# Designing a minibinder for a DUF4329 domain

A histidine sits at the center of this site, among acidic and polar side chains, and the starting binder touches it with both of its first two residues. It belongs to a DUF4329 domain-containing protein from Rhodobacterales, our target for a 75-residue minibinder. All structures and binding outcomes here come from computation, and none has been measured.

Target sequence: MPMTRFLWVLLLFPANLWAQDLAEMELARETLRALQAPSFAKRREYCGFIGYDARGVLIATDPSPGTQATCYSEIPENFAPVASYHTHGAFDVGYINEVPSDTDYRSDAALYLNGFVSTPGGRLWYVDTRNREVRQICGVACLPVAPGFYKGLNGEIQDVYSVEELMRLMED

Starting binder: SKRKVGKKQLEIIEKIAKDPDPDDESKNNPFLKAARKYLEESGGSMLDFMKEHGYPTNDEDDEEDEEELERLRRQ

The two are predicted to dock like this:
Amino acid sequence: MPMTRFLWVLLLFPANLWAQDLAEMELARETLRALQAPSFAKRREYCGFIGYDARGVLIATDPSPGTQATCYSEIPENFAPVASYHTHGAFDVGYINEVPSDTDYRSDAALYLNGFVSTPGGRLWYVDTRNREVRQICGVACLPVAPGFYKGLNGEIQDVYSVEELMRLMED
Amino acid sequence: SKRKVGKKQLEIIEKIAKDPDPDDESKNNPFLKAARKYLEESGGSMLDFMKEHGYPTNDEDDEEDEEELERLRRQ
Repeated sequence: MPMTRFLWVLLLFPANLWAQDLAEMELARETLRALQAPSFAKRREYCGFIGYDARGVLIATDPSPGTQATCYSEIPENFAPVASYHTHGAFDVGYINEVPSDTDYRSDAALYLNGFVSTPGGRLWYVDTRNREVRQICGVACLPVAPGFYKGLNGEIQDVYSVEELMRLMED
Repeated sequence: SKRKVGKKQLEIIEKIAKDPDPDDESKNNPFLKAARKYLEESGGSMLDFMKEHGYPTNDEDDEEDEEELERLRRQ
């Protein structure tokens, strides 16, 4: 009869915090994976939010279409956002494709959100506004890769950028 | 969002076009091949090549702003 007390204690362990973070990242990854091909074909960004609907269910909002360089999406009513998501469109040699912009960081920080960004090189980025950095969750070809992508055209891409490093990269 | 390439990024692209990695698909990349040919034959810059082929560049916006400011000063 003493073994039933151990089972209740183990079920109360705070593993749920790690499970939520993983579930949010996995939803963002699959959402962005599915949007890579449309982004390449239409040469545009797609964007939205990850969060909890009125029933407390974790969802991604429907993607809003953007331009090749920017995207805007409204947060729905009765929705509790935890992160943004967006694609970086098609590969275009005239843009810095492979890294979240300083604007991406500032937008998420202003909303008290984190973010997820996919790139034409198939990179997946996390925008971490608590730690003031962006970091690759996974690198080149982790997600579908755009036609015409050439790995070195945006220079050497770091695994992590502080917000200060990011601003310096984007200001020329 | 994405930022347009600036002077530092254009220098990187130019280096790659002029000295492609033989173990990389860069030697077969149509953009890099056309850029290399332009740079070798015309004596022009990577910025010139990008402008002639309709690619966005940050330098165009700066030149337009400078011209507008000068025009306003003459008034």

That histidine is the target's His88. The binder's opening loop runs from there along target residues Gly94 to Asn97, while its helices meet the target's Val93, Tyr150 and Leu153. Each candidate is compared with the parent sequence, meaning the best design so far.

## Ser26Val

Binder Ser26, in helix 2, rests against the target's Tyr150, and the first candidate makes it a valine. Predicted binding is about the same, so the parent sequence stays. Valine keeps the contact and binder Glu25 joins it, but the extra nonpolar surface brings no evident gain.

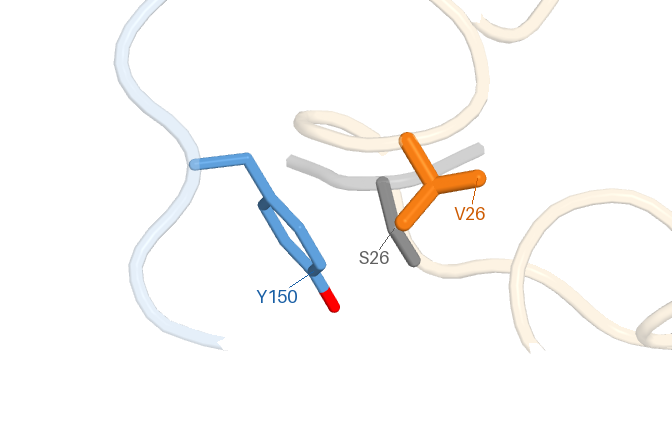
Ser26Val beside target Tyr150, with the old side chain in gray, the new one in orange and target residues in blue. Only one of the repeated predictions is pictured each time, with dashes for its possible hydrogen bonds; the discussion ignores those that don't recur across predictions.

## Arg3Lys, Lys4Gln and Gly6Ser

In the binder's opening loop, Arg3 forms a salt bridge with target Asp102 and a hydrogen bond with Thr103. Lys4 lies against target Tyr95, and Gly6 grazes Asp172. With lysine, glutamine and serine in their places, the candidate underperforms in silico and is dropped.

Lys3 keeps the salt bridge and hydrogen bond, Gln4 still meets Tyr95, and Ser6 touches Asp172 more fully. Binder Ser1 loses contact with target Thr70, but so small a shift hardly explains the result.

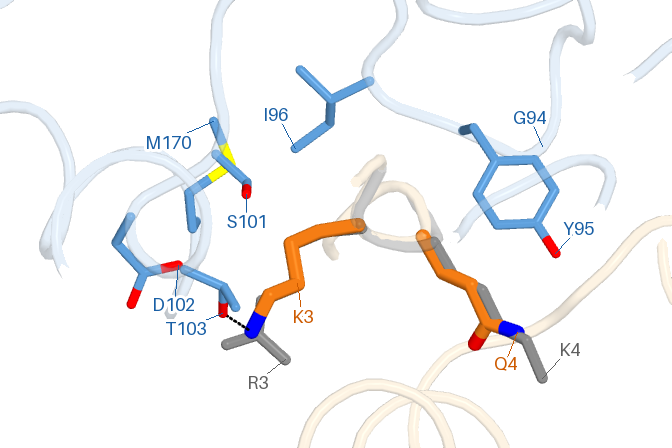
Arg3Lys and Lys4Gln with target residues including Tyr95, Asp102 and Thr103.

## Lys8His

Lys8, in the binder's helix 1, touches target Asp172 and hydrogen-bonds to it through its own backbone. Histidine here leaves expected binding essentially level and is not adopted. Both contacts survive, which suggests that they do not depend on the lysine's charge.

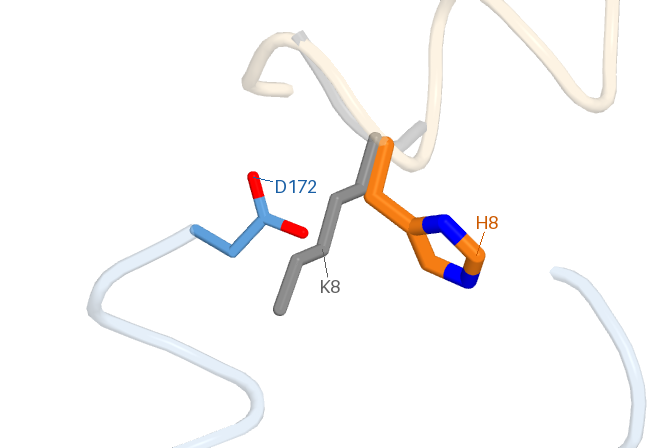
Lys8His next to target Asp172.

## Lys2Arg, Asp21Asn and Lys27Ala

Binder Lys2 reaches along target His88 and Tyr95, hydrogen-bonding to Asn97 and the backbones of His88 and Ala90. It becomes arginine, while Asp21 and Lys27, neither in steady contact with the target, become asparagine and alanine. The candidate performs much like the parent sequence in silico, and the changes are set aside.

Arginine keeps those bonds and adds one to the backbone of target Gln68. Positions 21 and 27 remain off the interface. Either long, basic side chain seems to fit position 2.

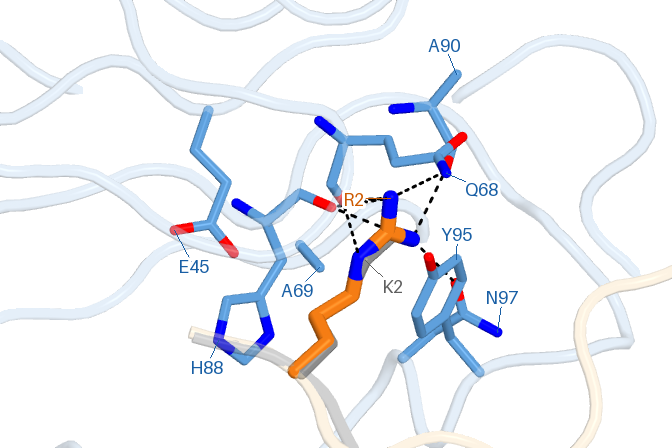
Lys2Arg among target Gln68, His88, Ala90, Tyr95 and Asn97.

## Lys2Arg, Gln9Asn and Asn29His

The same change at Lys2, beside target His88, now comes with two others. Binder Gln9, in helix 1, leans on target Ile96, and Asn29, in a loop, only brushes Gly148 and Tyr150. This candidate is expected to be a stronger binder and becomes the parent sequence.

Arg2 bonds as it did before. The shorter Asn9 hydrogen-bonds to target Asn154 and the backbone of Leu153, and its own backbone bonds to Asp172, as does that of binder Gly6. His29 bonds to the backbone of target Gly148 and rests on Tyr150. Since Lys2Arg brought no gain in its earlier combination, these new polar contacts are the likelier cause, though no change is isolated.

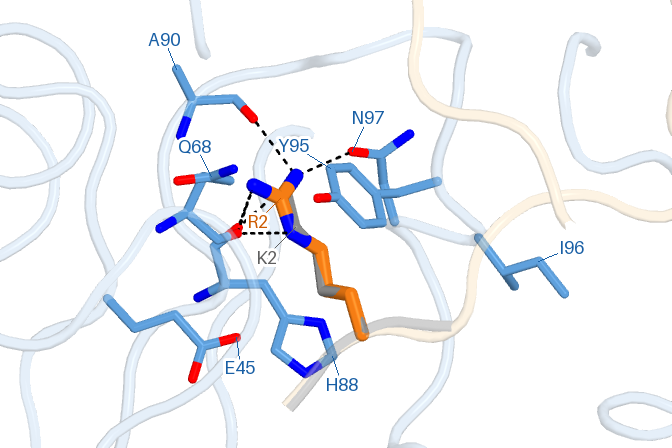
Lys2Arg with target residues including Glu45, Gln68, His88 and Asn97.

## Arg2Met, Lys4Ile and Asn9Trp

Three polar binder residues turn hydrophobic: Arg2 in its hydrogen-bonding niche by target His88, Lys4 on Tyr95, and Asn9 at Leu153 and Asn154. Predicted binding is far weaker, and the parent sequence stands.

Ile4 still touches Tyr95, but Met2 cannot make arginine's side-chain hydrogen bonds. Trp9 trades its predecessor's bonds for contact with target Ile96, Asn154 and Leu169, and binder residues 6 to 8 lose their backbone bonds to Asp172. Nonpolar bulk probably cannot repay the loss of this polar network.

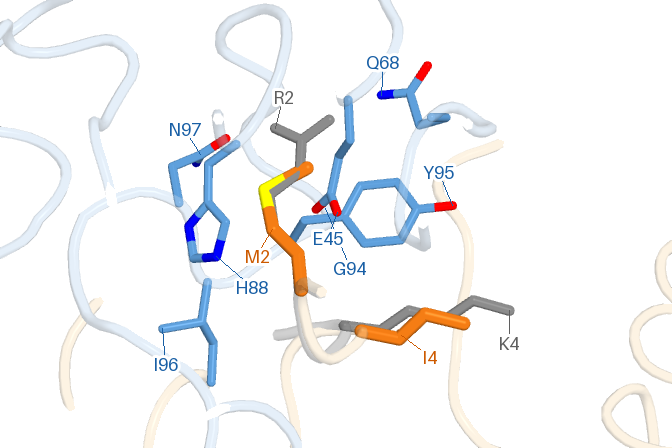
Arg2Met and Lys4Ile near target His88, Tyr95 and Asn97.

## Arg2Asn, Ile13Phe and Ser26Pro

Here asparagine replaces binder Arg2 beside target His88, phenylalanine replaces Ile13 on Leu153, and proline replaces Ser26 on Tyr150. The combination underperforms in silico and is discarded.

Asn2 retains bonds to the target's Gln68 and His88 backbones but misses Ala90 and Asn97, perhaps because it is too short. Phe13 adds contact with target Val93, and Pro26 stays on Tyr150. Binder Arg3 also loses its bond to target Thr103, and Gly6 and Lys8 lose theirs to Asp172, so the cost may be spread out.

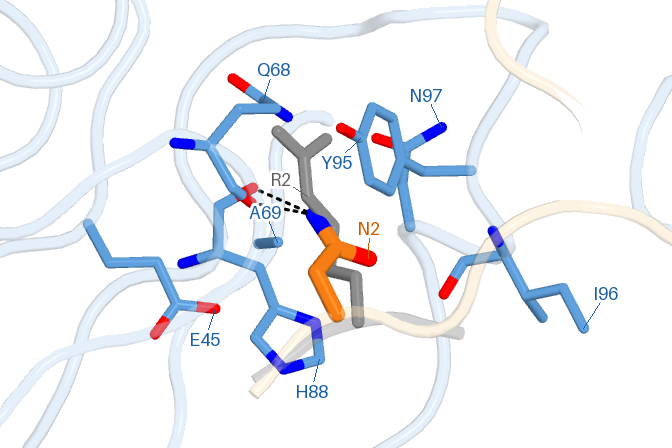
Arg2Asn with target Glu45, Gln68, Ala69, His88 and Asn97.

## Ala34Ser and Met50Tyr

Ala34, in the binder's helix 3, has no lasting target contact, while Met50, in helix 4, lies against target Val93. With serine and tyrosine at these positions, the candidate outperforms the parent sequence in silico and replaces it.

Tyr50 keeps the contact with Val93 and adds a hydrogen bond to its backbone. A ring tipped with a hydroxyl suits a hydrophobic residue whose backbone is exposed, making this the plausible source of the gain. Ser34 stays off the interface, although it could act through the fold.

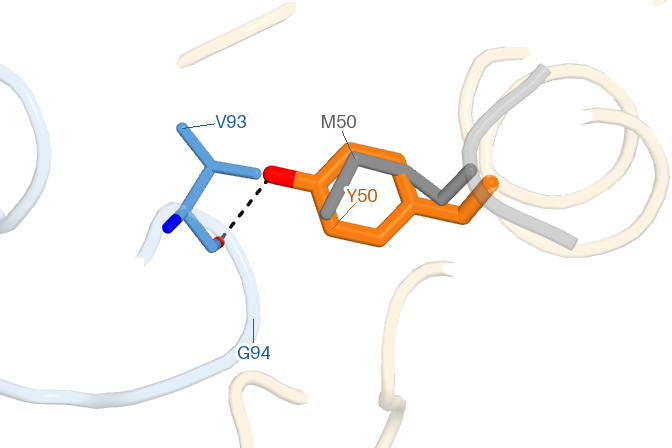
Met50Tyr beside target Val93 and Gly94.

## Ser26Val in the updated parent sequence

Binder Ser26 still rests on target Tyr150, and valine is tried again. This time the design is expected to bind more strongly, and the change is carried forward.

As before, Val26 and binder Glu25 both touch Tyr150, while binder Asp24 now gives up its contact and hydrogen bond with that residue. The contacts do not explain why a once neutral change helps. Its value apparently depends on the surrounding sequence.

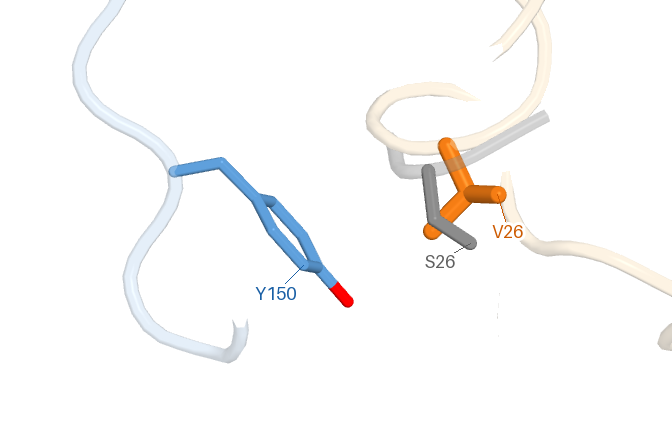
Ser26Val against target Tyr150.

## Val5Leu and Val26Leu

Two binder valines grow into leucines. Val5 pairs its backbone with target Gly94 and touches Tyr95, and Val26 sits on Tyr150. The result underperforms by a wide margin in silico, so both valines stay.

Leu5 reaches target Ile96 as well, and Leu26 remains on Tyr150. However, binder Gly6 and Lys8 lose their bonds to target Asp172, and Asn9 loses its bond to Leu153. The extra bulk may push the start of helix 1 out of position.

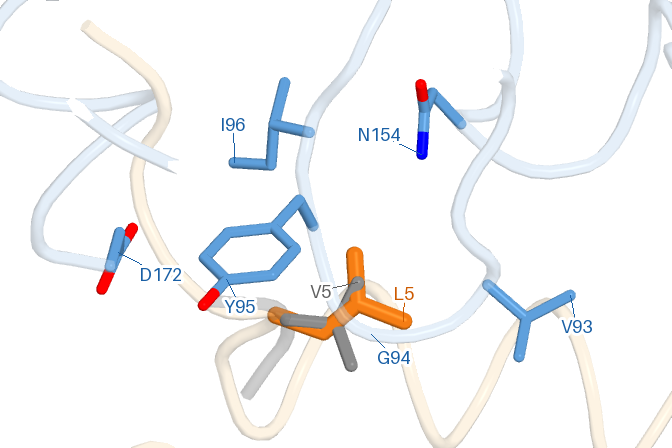
Val5Leu with target residues including Gly94, Tyr95, Ile96 and Asp172.

## Arg3Asn, Gly6Lys and Phe31Trp

Binder Arg3 holds the salt bridge to target Asp102, Gly6 bonds through its backbone to Asp172, and Phe31, in helix 3, covers Val93 and Leu153. Changing them to asparagine, lysine and tryptophan gives what is expected to be a much weaker binder, which is not kept.

Asn3 makes only a neutral hydrogen bond to Asp102 and misses Thr103. Lys6 touches Asp172 without the backbone bond, while Trp31 keeps the same partners. Binder Asn9 also lets go of target Leu153 and Asn154. The lost charge pair and the disturbed helix 1 could both contribute.

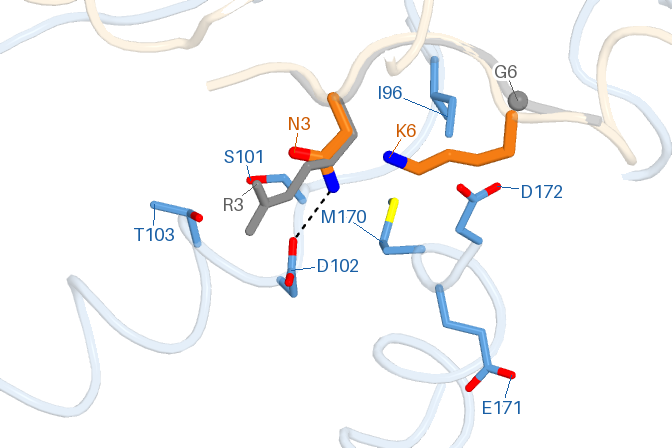
Arg3Asn and Gly6Lys near target Asp102, Thr103, Met170 and Asp172.

## Ser1Asp, Glu25Met and Leu32Ala

The backbone of binder Ser1 hydrogen-bonds to target Glu45, His86, His88, Ser101 and Asp104, while binder Glu25 and Leu32 touch Tyr150. They become aspartate, methionine and alanine. In silico, this candidate badly underperforms the parent sequence and is rejected.

Asp1 keeps the backbone bonds but brings negative charge close to Glu45 and Asp104. Met25 moves to target Lys151, and Ala32 scarcely reaches Tyr150. Charge repulsion and thinner hydrophobic packing are both reasonable suspects.

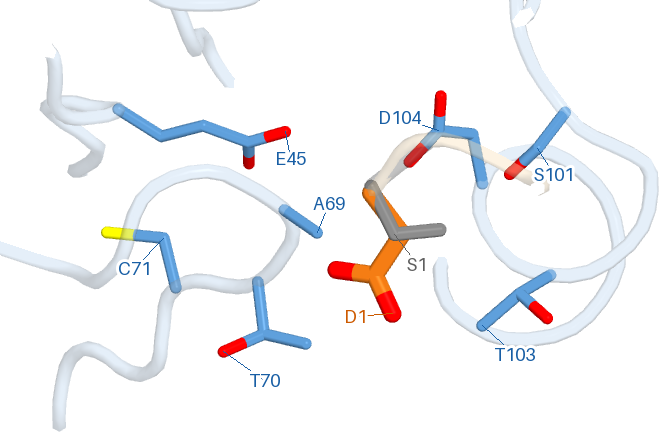
Ser1Asp among target Glu45, Thr70, Ser101 and Asp104.

## Lys4Val

Binder Lys4, which lies along target Tyr95, changes to valine on its own. The design is expected to be a weaker binder, so lysine remains.

Valine still touches Tyr95, and binder Ser1 slips off target Thr70, which leaves the drop largely unexplained. Lysine's long chain or positive charge may suit the aromatic ring better. That would fit the earlier glutamine and isoleucine candidates, although both carried other changes.

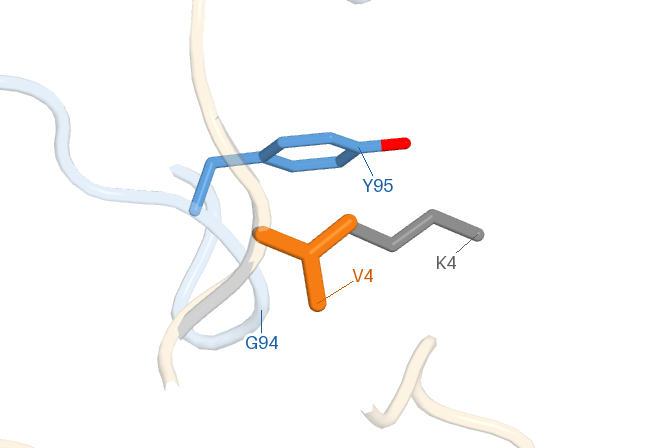
Lys4Val next to target Gly94 and Tyr95.

## Lys4Asp, Phe31Ala and Asn58Ser

Aspartate replaces binder Lys4 on target Tyr95, alanine replaces Phe31 on Val93 and Leu153, and serine replaces Asn58, a loop residue that skims Asp172. Expected binding falls sharply, and the parent sequence is retained.

No reliable bound arrangement emerges, so there are no new contacts to read. Reversing the charge at position 4 and removing a large hydrophobic ring could each be costly.

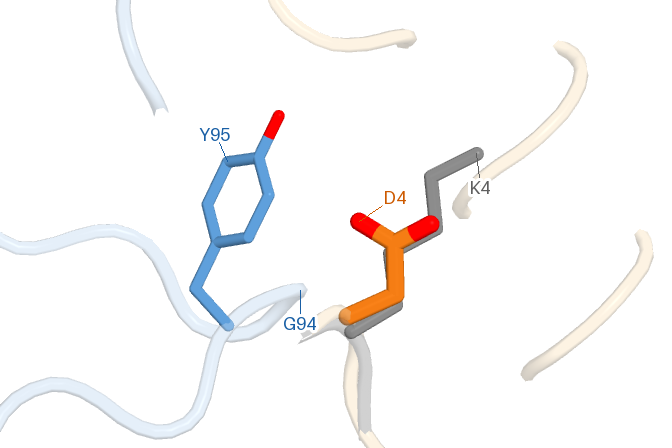
Lys4Asp with target Gly94 and Tyr95.

## Val5Tyr, His29Met and Leu32Tyr

Binder Val5 lies against target Gly94 and Tyr95, His29 bonds to the Gly148 backbone, and Leu32 touches Tyr150. With tyrosine, methionine and tyrosine substituted, the candidate greatly underperforms in silico and goes no further.

Its placement on the target is too uncertain to interpret. Methionine cannot reproduce histidine's hydrogen bond, and crowding at position 5 would be consistent with the leucine candidate, but both ideas are conjecture.

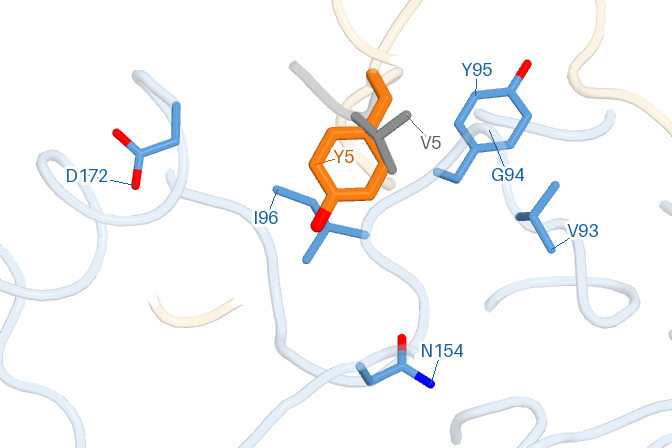
Val5Tyr near target Gly94, Tyr95, Ile96 and Asp172.

## Ile12Thr and Leu32Lys

Two hydrophobic binder residues become polar: Ile12, in helix 1 against target Gly155, and Leu32, in helix 3 against Tyr150. A far weaker binder is predicted, and neither change is kept.

Thr12 shifts to target Asn154, and Lys32 still touches Tyr150. Binder Asn9 loses its bonds to target Leu153 and Asn154, and Lys8 loses its bond to Asp172. The original side chains may help seat the helices so that these bonds can form.

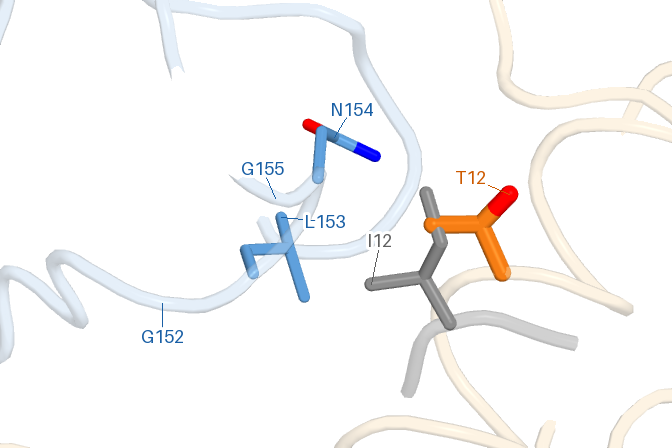
Ile12Thr beside target Gly152, Leu153, Asn154 and Gly155.

## Arg2Tyr, Arg3Asn and Ile12Asn

Tyrosine takes over from binder Arg2 beside target His88, and asparagines replace Arg3 at Asp102 and Ile12 at Gly155. This candidate is expected to be a much weaker binder, leaving the parent sequence in place.

The binder shifts on the target. Tyr2 moves to target Thr70 and Ser101, Asn3 to His88, and Asn12 to Leu153, while binder Ser1 loses its bonds to Glu45 and His86. Without the arginines, the opening loop seems to lose its alignment, though the change at position 12 may contribute.

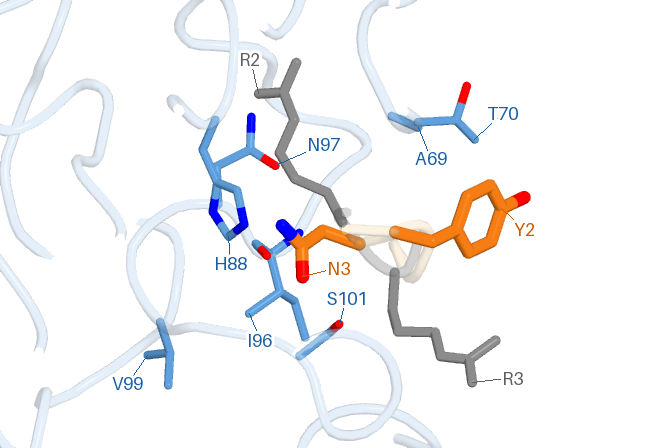
Arg2Tyr and Arg3Asn among target Thr70, His88, Asn97 and Ser101.

## What this target wants

The best design is the ninth candidate, carrying Lys2Arg, Gln9Asn, Ser26Val, Asn29His, Ala34Ser and Met50Tyr. It far outperforms the starting binder in silico, and its interface is predicted with confidence.

Final binder: SRRKVGKKNLEIIEKIAKDPDPDDEVKNHPFLKSARKYLEESGGSMLDFYKEHGYPTNDEDDEEDEEELERLRRQ

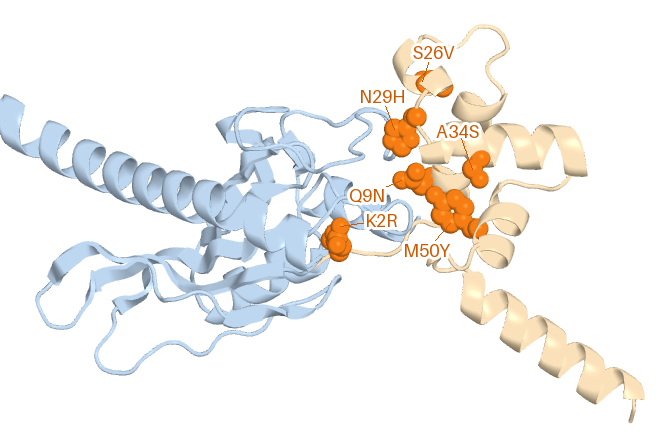
The final complex, with the target in pale blue, the binder in pale orange and side chains that differ from the start as orange spheres.

The predictions favor a binder that opens with serine, placing its amino terminus by target Glu45, His88 and Asp104. They favor a long, basic side chain at position 2, arginine at 3 for target Asp102, and lysine at 4 along Tyr95. Compact Val5 and Gly6 go with backbone bonds to target Gly94 and Asp172.

Farther along, the preferred designs hydrogen-bond to the target's backbone, using Asn9 at Leu153, His29 at Gly148 and Tyr50 at Val93. Hydrophobic binder residues Ile12, Ile13, Val26, Phe31 and Leu32 cover target Val93 and the loop from Tyr150 to Gly155.

The predictions argue against acidic residues at binder positions 1 and 4, uncharged ones at 2 and 3, added bulk at 5, 6 and 9, and small or polar replacements at 12, 31 and 32. Most of these warnings come from combined changes, so they are firmer as a pattern than for any single position.